Biochemist: The surface in question lies on a HotDog ACOT-type domain-containing protein from Olsenella. It combines an exposed strand edge, a nonpolar patch on neighbouring strands, a stretch of helix and a few loops, with acidic residues near one end. An 84-residue minibinder covers it. These are the two chains, each numbered from its first residue.
Target: MLLSRNVAGPHASREAPRPVQPLVTHRFVATGELNHHGTLFGTVMAQWFVEAAFLCAVDTVGDSDSVVFVRLHDMDFVTPVHLGETLRFEAVPLVAGTTSLTVHARARVGERPVTRGFVTFVHVDGQGRPLPHGLRLEPSSDEERSLVREVQSYLGA
Starting binder: MTYRLRASLYRDDDGRVVFVFRLLDADDREVARVTLSAPSISAMREAIADYRFEGFFDHFPDFDRESYISLANSLLDRFVRARD

Predicted starting complex, target first:
């Protein structure tokens, strides 16, 4: 049973389970990324959010082959972001189907929450066809179990 | 009053591309919703470009039509990337 992201991919060397760590990316807000209200463009936020989730999916699959974005579940724009702020995105792999991987991502500025949501990717071959990734994921904390229940209401309902 | 945006993008059981854009108030109540459905990603881009939901932006004055279109297309760019 795979207990953490540090044991990724069907052909990766297996190690003893370790605590799951989110994949972290940082983005600095500069003047070119601001709308006429002086806050970060929603389009830039969405781009950065999906990119953070995508990097997590690629890292988790452990394969340089493509993953494709197939579903976004309720991405929230919680608070505006201003010039000179740095967003910290955290992304974790949460639910694995046979070919699919659902990632939970969230971002904050300091301790202030900015955005959150769930993104589903599918592992694909060179022709864009779904390809089994061989992963199994098990939640390792009460927080992760709660997130799994939330996203499974979207996937299983 | 400060509103929040919530976006979803997926294919439904019939293979149609569905884009949902919701406005939520401080109590997480939905105050407005846009749902677009199209048979393909290219048709969805046309639907987004042609969208004329008049009342939606009255609830969200900090988010105009151009920003909505740009946000939707940014999500679709990632959605399309591996299908080409």
């Amino acid at each position: 049973m795979l207990l953490s992201r540090n044991v990724a991919g069907p052909h990766a060397s297996r190690e003893a389970p370790r605590p799951v760590q989110p994949l972290v990316t940082h983005r600095f807000v500069a003047t070119g990324e601001l709308n006429h209200h002086g806050t970060l463009f929603g389009t830039v936020m969405a781009q950065w959010f999906v990119e953070a989730a995508f990097l997590c999916a690629v890292d988790t699959v452990g394969d340089s082959d493509s993953v494709v974005f197939v579903r976004l579940h309720d991405m929230d724009f919680v608070t505006p972001v201003h010039l000179g702020e740095t967003l910290r995105f955290e992304a974790v792999p949460l639910v694995a189907g046979t070919t699919s991987l659902t990632v939970h991502a969230r971002a904050r500025v300091g301790e202030r929450p900015v955005t959150r949501g769930f993104v589903t990717f599918v592992h694909v071959d060179g022709q864009g066809r779904p390809l089994p990734h061989g992963l199994r994921l098990e939640p390792s904390s009460d927080e992760e179990r709660s997130l799994v229940r939330e996203v499974q209401s979207y996937l299983g309902a | 009053m400060t509103y929040r945006l919530r976006a979803s993008l997926y294919r439904d059981d019939d293979g149609r591309v569905v884009f949902v854009f919701r406005l939520l108030d401080a109590d997480d109540r939905e105050v407005a919703r846009v749902t677009l459905s199209a048979p393909s990603i290219s048709a969805m881009r046309e639907a987004i470009a042609d969208y004329r939901f008049e009342g939606f932006f009255d609830h969200f004055p900090d988010f105009d039509r151009e920003s909505y279109i740009s946000l939707a297309n940014s999500l679709l760019d990632r959605f399309v990337r591996a299908r080409d």
How does the starting design hold on?

Structural biologist: Mostly through its first strand and second helix. Binder residues L5, A7 and L9 form backbone hydrogen bonds with the target's L72–F77 stretch, while binder R6 makes a salt bridge with the target's D76. From the binder's helix, L71 and L75 pack on the target's A46, and F79, in the loop that follows, covers the target's F69 and V70. All of this comes from computed structures, and so does every effect on binding we discuss; none of it has been tested at the bench.

Biochemist: Begin with S67Q, on the binder's second helix. What does the longer polar side chain do?

Structural biologist: It is expected to reduce affinity by a large margin, so the start remains the best design so far. S67 has no steady target contact, and the model finds no reliable placement for Q67. The contacts don't explain the size of the loss.

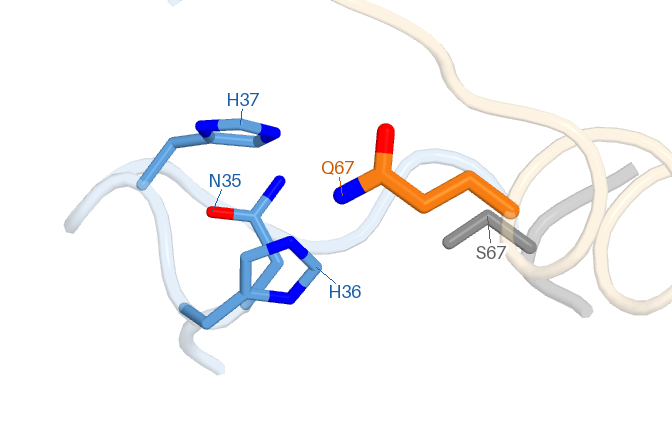
S67Q on the binder, old side chain gray and new one orange, with the target's N35, H36 and H37 in blue. Each close-up shows one of several predicted models, with close polar atoms joined by dashes; some don't hold up in repeat predictions, and the text doesn't count them.

Biochemist: Now S67Q together with R83W, which puts a large aromatic residue in the binder's C-terminal loop.

Structural biologist: The pair is predicted to be deleterious, and the start is kept. R83 has no steady partner on the target. Neither Q67 nor W83 is placed dependably, so the model offers no contact-based reason.

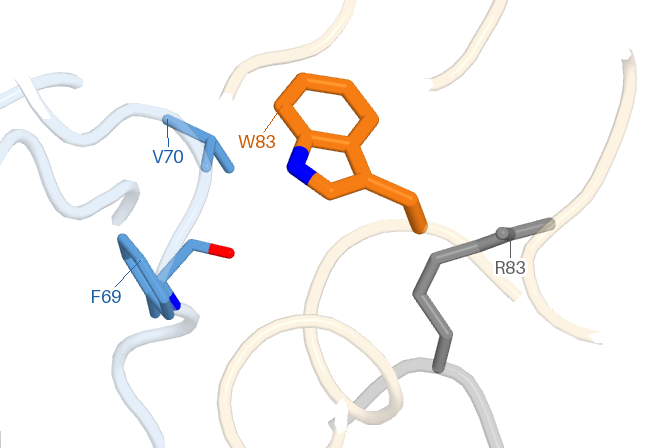
R83W near the target's F69 and V70, with the variant laid onto the earlier design's pose.

Biochemist: What about A7E with L9I, both on the binder's first strand?

Structural biologist: A large predicted loss; neither substitution is carried forward. In the start, A7 forms backbone hydrogen bonds with the target's D74 and M75, and L9 does so with L72 while packing on F69. The variant has no trustworthy pose. The negative charge of E7 close to the target's acidic D74 may contribute, though the pair can't be separated.

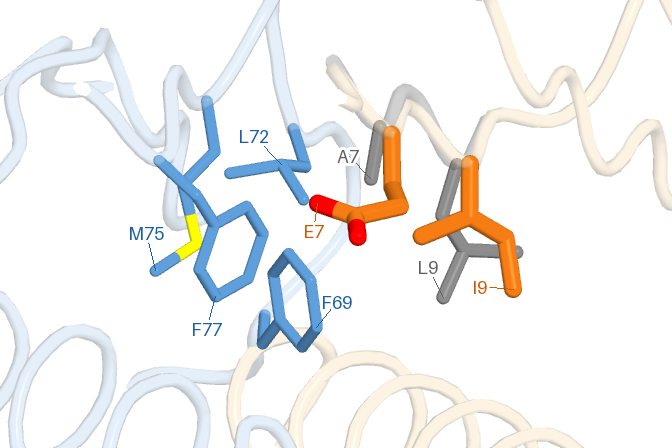
A7E and L9I beside the target's F69, L72, M75 and F77, with the variant laid onto the earlier design's pose.

Biochemist: Next, L5M, F79W and A82S, one on the first strand and two in the C-terminal loop.

Structural biologist: Predicted affinity falls sharply, and the start stands. Its L5 pairs with the target's F77 through the backbone and packs on it, F79 covers F69 and V70, and A82 touches V68. None of the replacements settles into a dependable position. Perhaps the altered sizes fit this nonpolar surface poorly, but no single substitution can be blamed.

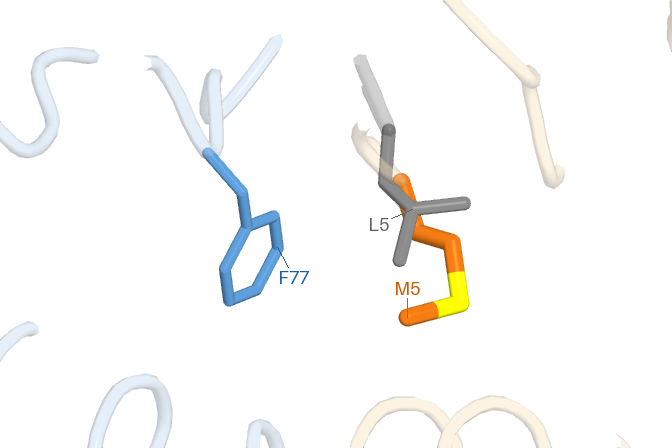
L5M beside the target's F77, with the variant laid onto the earlier design's pose.

Biochemist: Take P61E, S67Q and R83W together, with P61 in the loop before the second helix.

Structural biologist: This variant is predicted to be beneficial, and all three substitutions are carried forward. W83 now packs on the target's V68, V70, V122, V124 and P130, a nonpolar surface that plausibly suits a large aromatic side chain. Q67 grazes N35 and H37; E61 only brushes H37, as P61 did. Elsewhere, binder V80 gains a backbone hydrogen bond with F69. Without P61E, the other two were a predicted loss, so E61 matters in this combination, although its own contact hardly shows why.

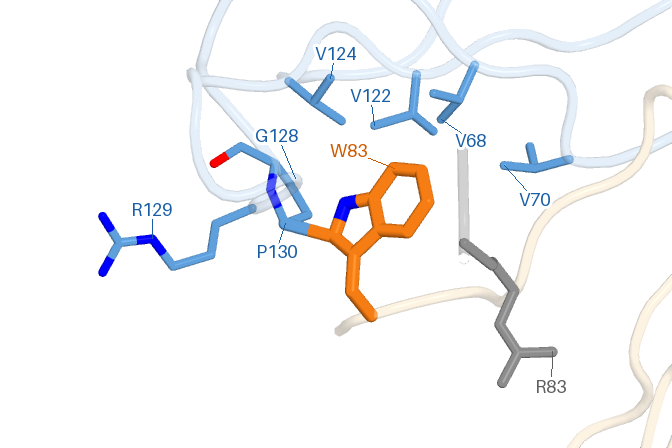
R83W near the target's V68, V70, V122, V124, G128, R129 and P130, with the old binder laid onto the new pose.

Biochemist: On that design, R6K, F79T and W83Y: a basic swap on the strand and two smaller side chains in the loop.

Structural biologist: The modelled interaction gets much weaker, and the best design so far is unchanged. K6 still packs on the target's D74 and D76 but keeps a salt bridge only with D74, where R6 has one with each. T79 touches F69 but no longer V70. Y83 reaches only V68, whereas W83 spans five residues. That lost nonpolar coverage may be part of the cost, but the three effects are mixed.

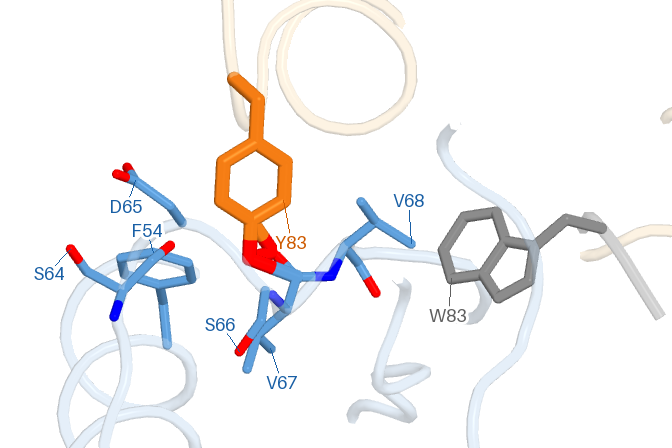
W83Y near the target's F54, S64, D65, S66, V67 and V68, with the old binder laid onto the new pose.

Biochemist: Then L5R, L75F and V80E, spread over the strand, the helix and the loop.

Structural biologist: A large loss is predicted, and nothing is kept. Before the change, L5 packs on the target's F77, L75 on A46 and L72, and V80 on V68, F69 and V70. Afterwards the model can't place any of the three reliably. Charged R5 and E80 probably suit these nonpolar surroundings badly, though the contribution of each is unknown.

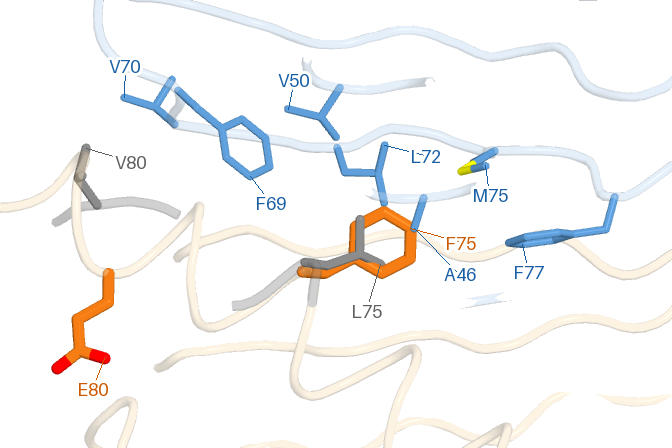
L75F and V80E near the target's A46, V50, F69, V70, L72, M75 and F77.

Biochemist: How about M1N, R4G and L5F, all at the binder's N-terminal end?

Structural biologist: Strongly deleterious, by prediction, so the best design so far stays. M1 has no steady contact, R4 packs on the target's V78, and L5 pairs with and packs on F77. The variant yields no dependable pose. Glycine has no side chain with which to replace R4's packing, which may hurt, but the trio doesn't isolate it.

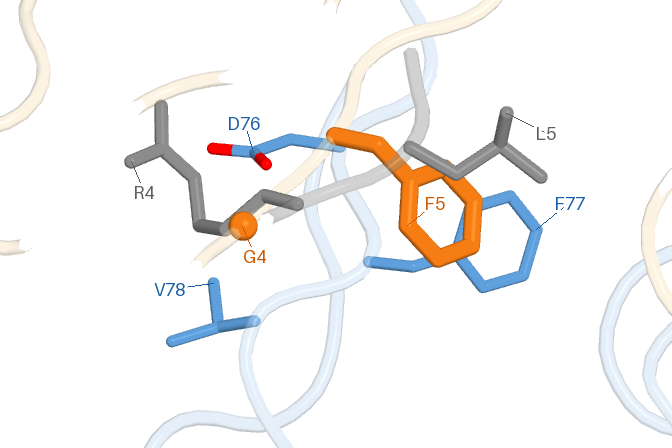
R4G and L5F near the target's D76, F77 and V78.

Biochemist: A7L is a single substitution on the first strand, from a small nonpolar residue to a larger one.

Structural biologist: Predicted affinity rises, and L7 is carried forward. A7 has only its backbone hydrogen bond with the target's M75. L7 keeps that, adds one with D74, and packs on F77. The likely benefit is extra nonpolar contact, and here the gain belongs to one substitution.

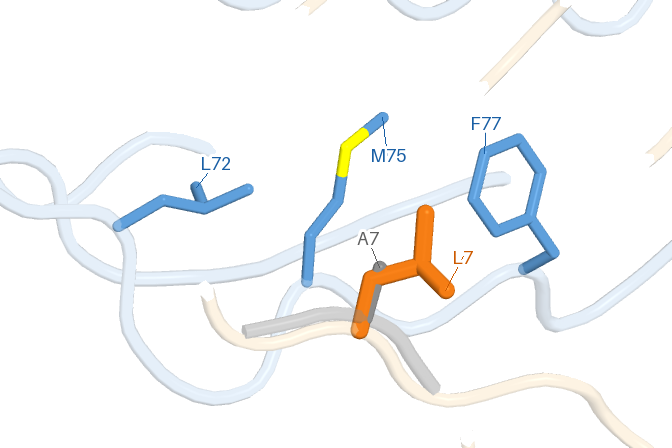
A7L beside the target's L72, M75 and F77.

Biochemist: With L7 in place, what does F79T do by itself?

Structural biologist: It is expected to reduce affinity greatly, and F79 is retained. F79 packs on the target's F69 and V70; T79 has no reliable placement. In this setting, the smaller, more polar residue may not make up for the lost aromatic contact.

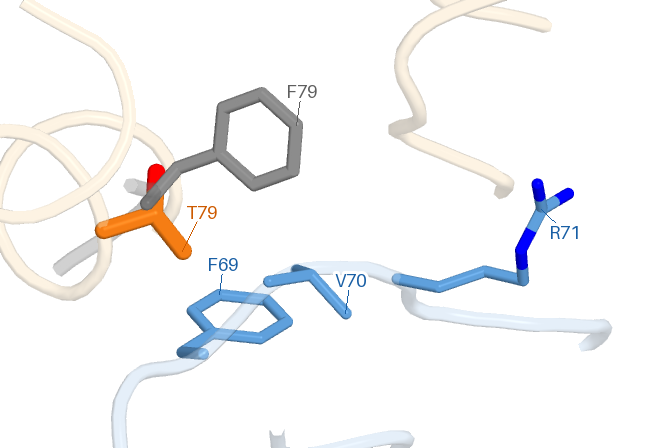
F79T near the target's F69, V70 and R71, with the variant laid onto the earlier design's pose.

Biochemist: Now R6K, F57W and F79T together, with F57 in a binder loop.

Structural biologist: Another large predicted loss, and the best design so far holds. The pose shifts. K6 leaves the target's D74 and D76 for a hydrogen bond to the backbone of H73, and T79 packs only on F69. Binder R4 loses V78 and S8 loses the backbone of D74, despite new contacts such as L7 on L72. Weaker charge pairing with the aspartates may contribute; position 57 touches nothing on the target before or after.

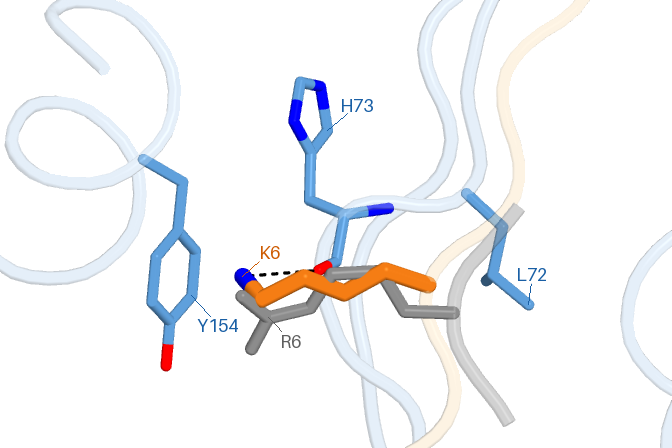
R6K near the target's L72, H73 and Y154, with the old binder laid onto the new pose.

Biochemist: Consider L9I with S74R, one on the strand and one on the helix.

Structural biologist: The modelled interaction weakens severely, so neither is adopted. L9 pairs with the target's L72 through the backbone, and S74 packs on T43. Neither replacement is placed with any certainty. A long, charged arginine may fit poorly where a small serine sits, but the two effects can't be told apart.

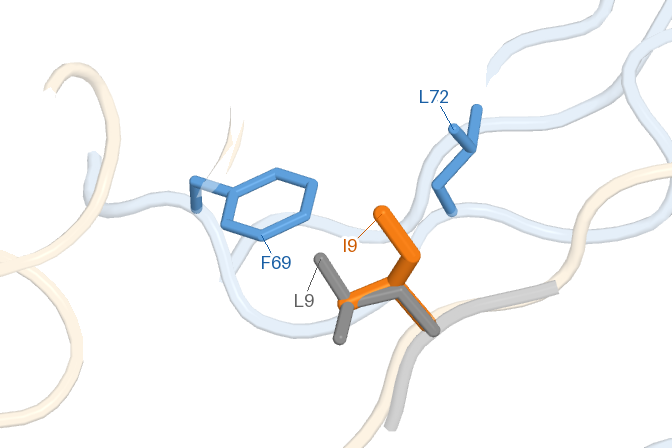
L9I beside the target's F69 and L72.

Biochemist: Y68F removes just a hydroxyl from the second helix.

Structural biologist: Predicted to be neutral, so Y68 stays. Neither Y68 nor F68 has a steady target contact in this pose, which fits the lack of change.

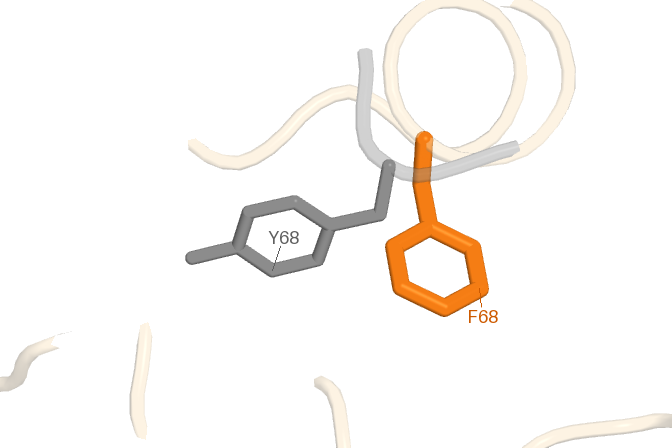
Y68F on the binder, with no target residue close enough to be drawn.

Biochemist: A72V adds a little bulk on the same helix.

Structural biologist: That is expected to reduce affinity by a wide margin, and A72 remains. Neither residue touches the target, but contacts elsewhere vanish: binder L71 with G42, R78 with V50, and V80's backbone hydrogen bond with F69. The extra size may disturb the binder itself.

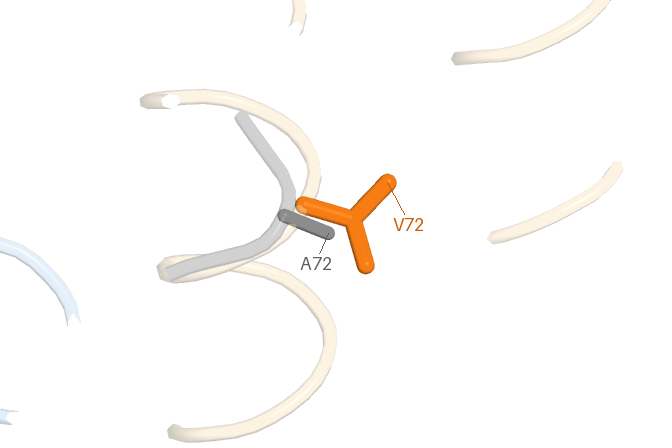
A72V on the binder, with no target residue close enough to be drawn.

Biochemist: And H59N, in the loop before the helix?

Structural biologist: A predicted loss, so H59 is kept. Position 59 makes no steady contact either way. The only recorded change is that binder L71 no longer packs on the target's G42, which is thin evidence for a cause.

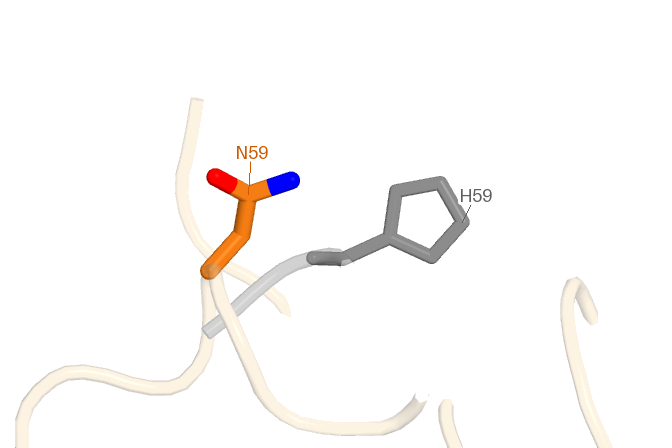
H59N on the binder, with the old binder laid onto the new pose and no target residue close enough to be drawn.

Biochemist: Try R6K and F79T as a pair.

Structural biologist: The pair is predicted to enhance affinity, and both substitutions are carried forward. The pose shifts: K6 packs on the target's D74 and D76 without a salt bridge, and T79 makes a hydrogen bond to the backbone of F69. L7 adds L72, while Q67 packs on F41 and hydrogen-bonds to T43. These polar contacts may offset the lost packing, including L71's on G42 and F77. F79T alone was a large predicted loss, so it depends on its partner; adding F57W to this pair also gave a large loss, which the contacts don't explain.

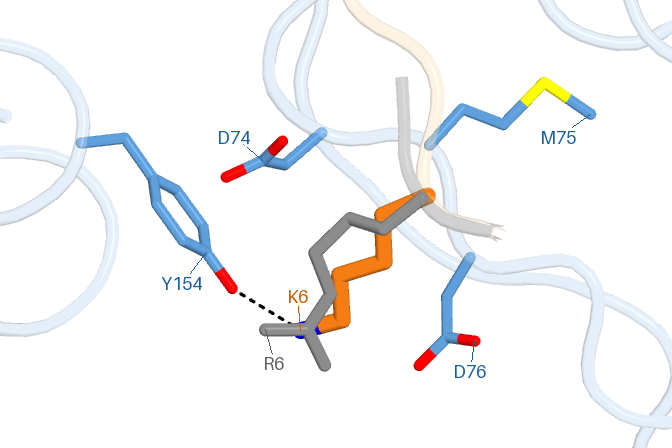
R6K near the target's D74, M75, D76 and Y154.

Biochemist: Y68F again, now on this new background?

Structural biologist: This time it is predicted to be strongly deleterious, and Y68 is retained. In the shifted pose Y68 packs on the target's T43, which F68 merely grazes. Binder L5 also loses its backbone pairing with F77, and K6 its packing on D76. Losing the hydroxyl may matter now that this position faces the target.

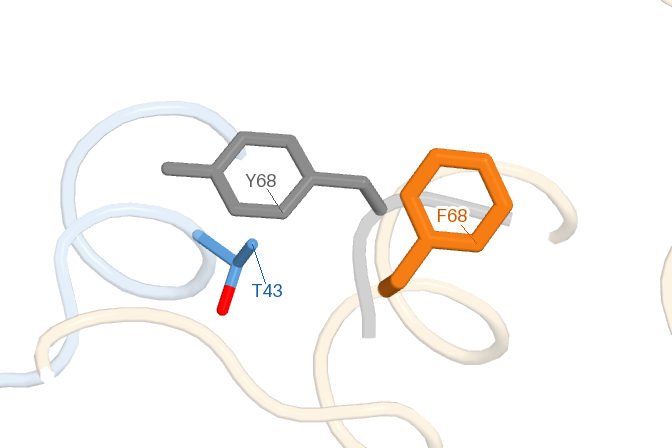
Y68F beside the target's T43.

Biochemist: Which design stands as the overall best?

Structural biologist: The one that gained R6K and F79T, on top of P61E, S67Q, R83W and A7L. It shows a large predicted gain over the start, with a confidently modelled interface.
Final binder: MTYRLKLSLYRDDDGRVVFVFRLLDADDREVARVTLSAPSISAMREAIADYRFEGFFDHFEDFDREQYISLANSLLDRTVRAWD

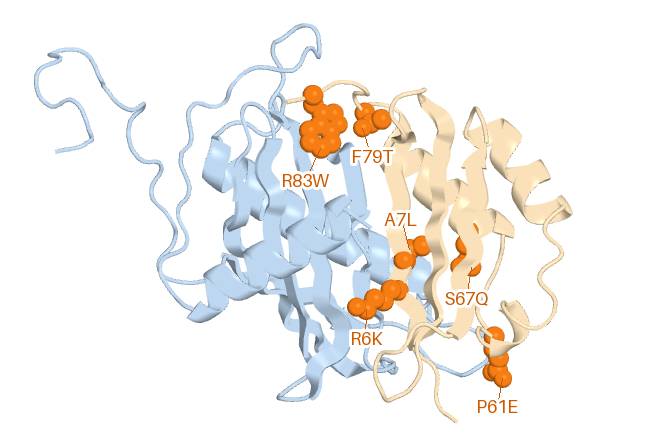
The whole final complex, target pale blue and binder pale orange, with the side chains that differ from the start as orange spheres.

Biochemist: So what does this target want from a binder?

Structural biologist: The predictions favor a first strand that pairs with the target's L72–F77 edge. Leucine at position 7 is the clearest lesson, because it was tested alone. L5 and L9 look worth keeping: every variant that changed them lost, though always alongside other substitutions. Basic residues at 4 and 6 suit the target's D74 and D76.

At the other end, tryptophan at 83 covers the nonpolar patch around V70, V122 and P130, and a nonpolar residue at 80 fits beside V68. On the helix, L71 and L75 offer nonpolar packing near A46 and V50, while Q67 and Y68 face T43. Q67 was predicted to help only in company with E61, which hydrogen-bonds to H37 in the final model. Threonine at 79 is favored only alongside K6; before that, phenylalanine was better.

What to avoid is acidic side chains at 7 or 80, though both were seen only in combinations. Positions without target contact need care too: changes at 57, 59 and 72 all carried predicted costs. And a substitution's value can change when the pose does, as Y68F shows, so it pays to re-test it on each new background.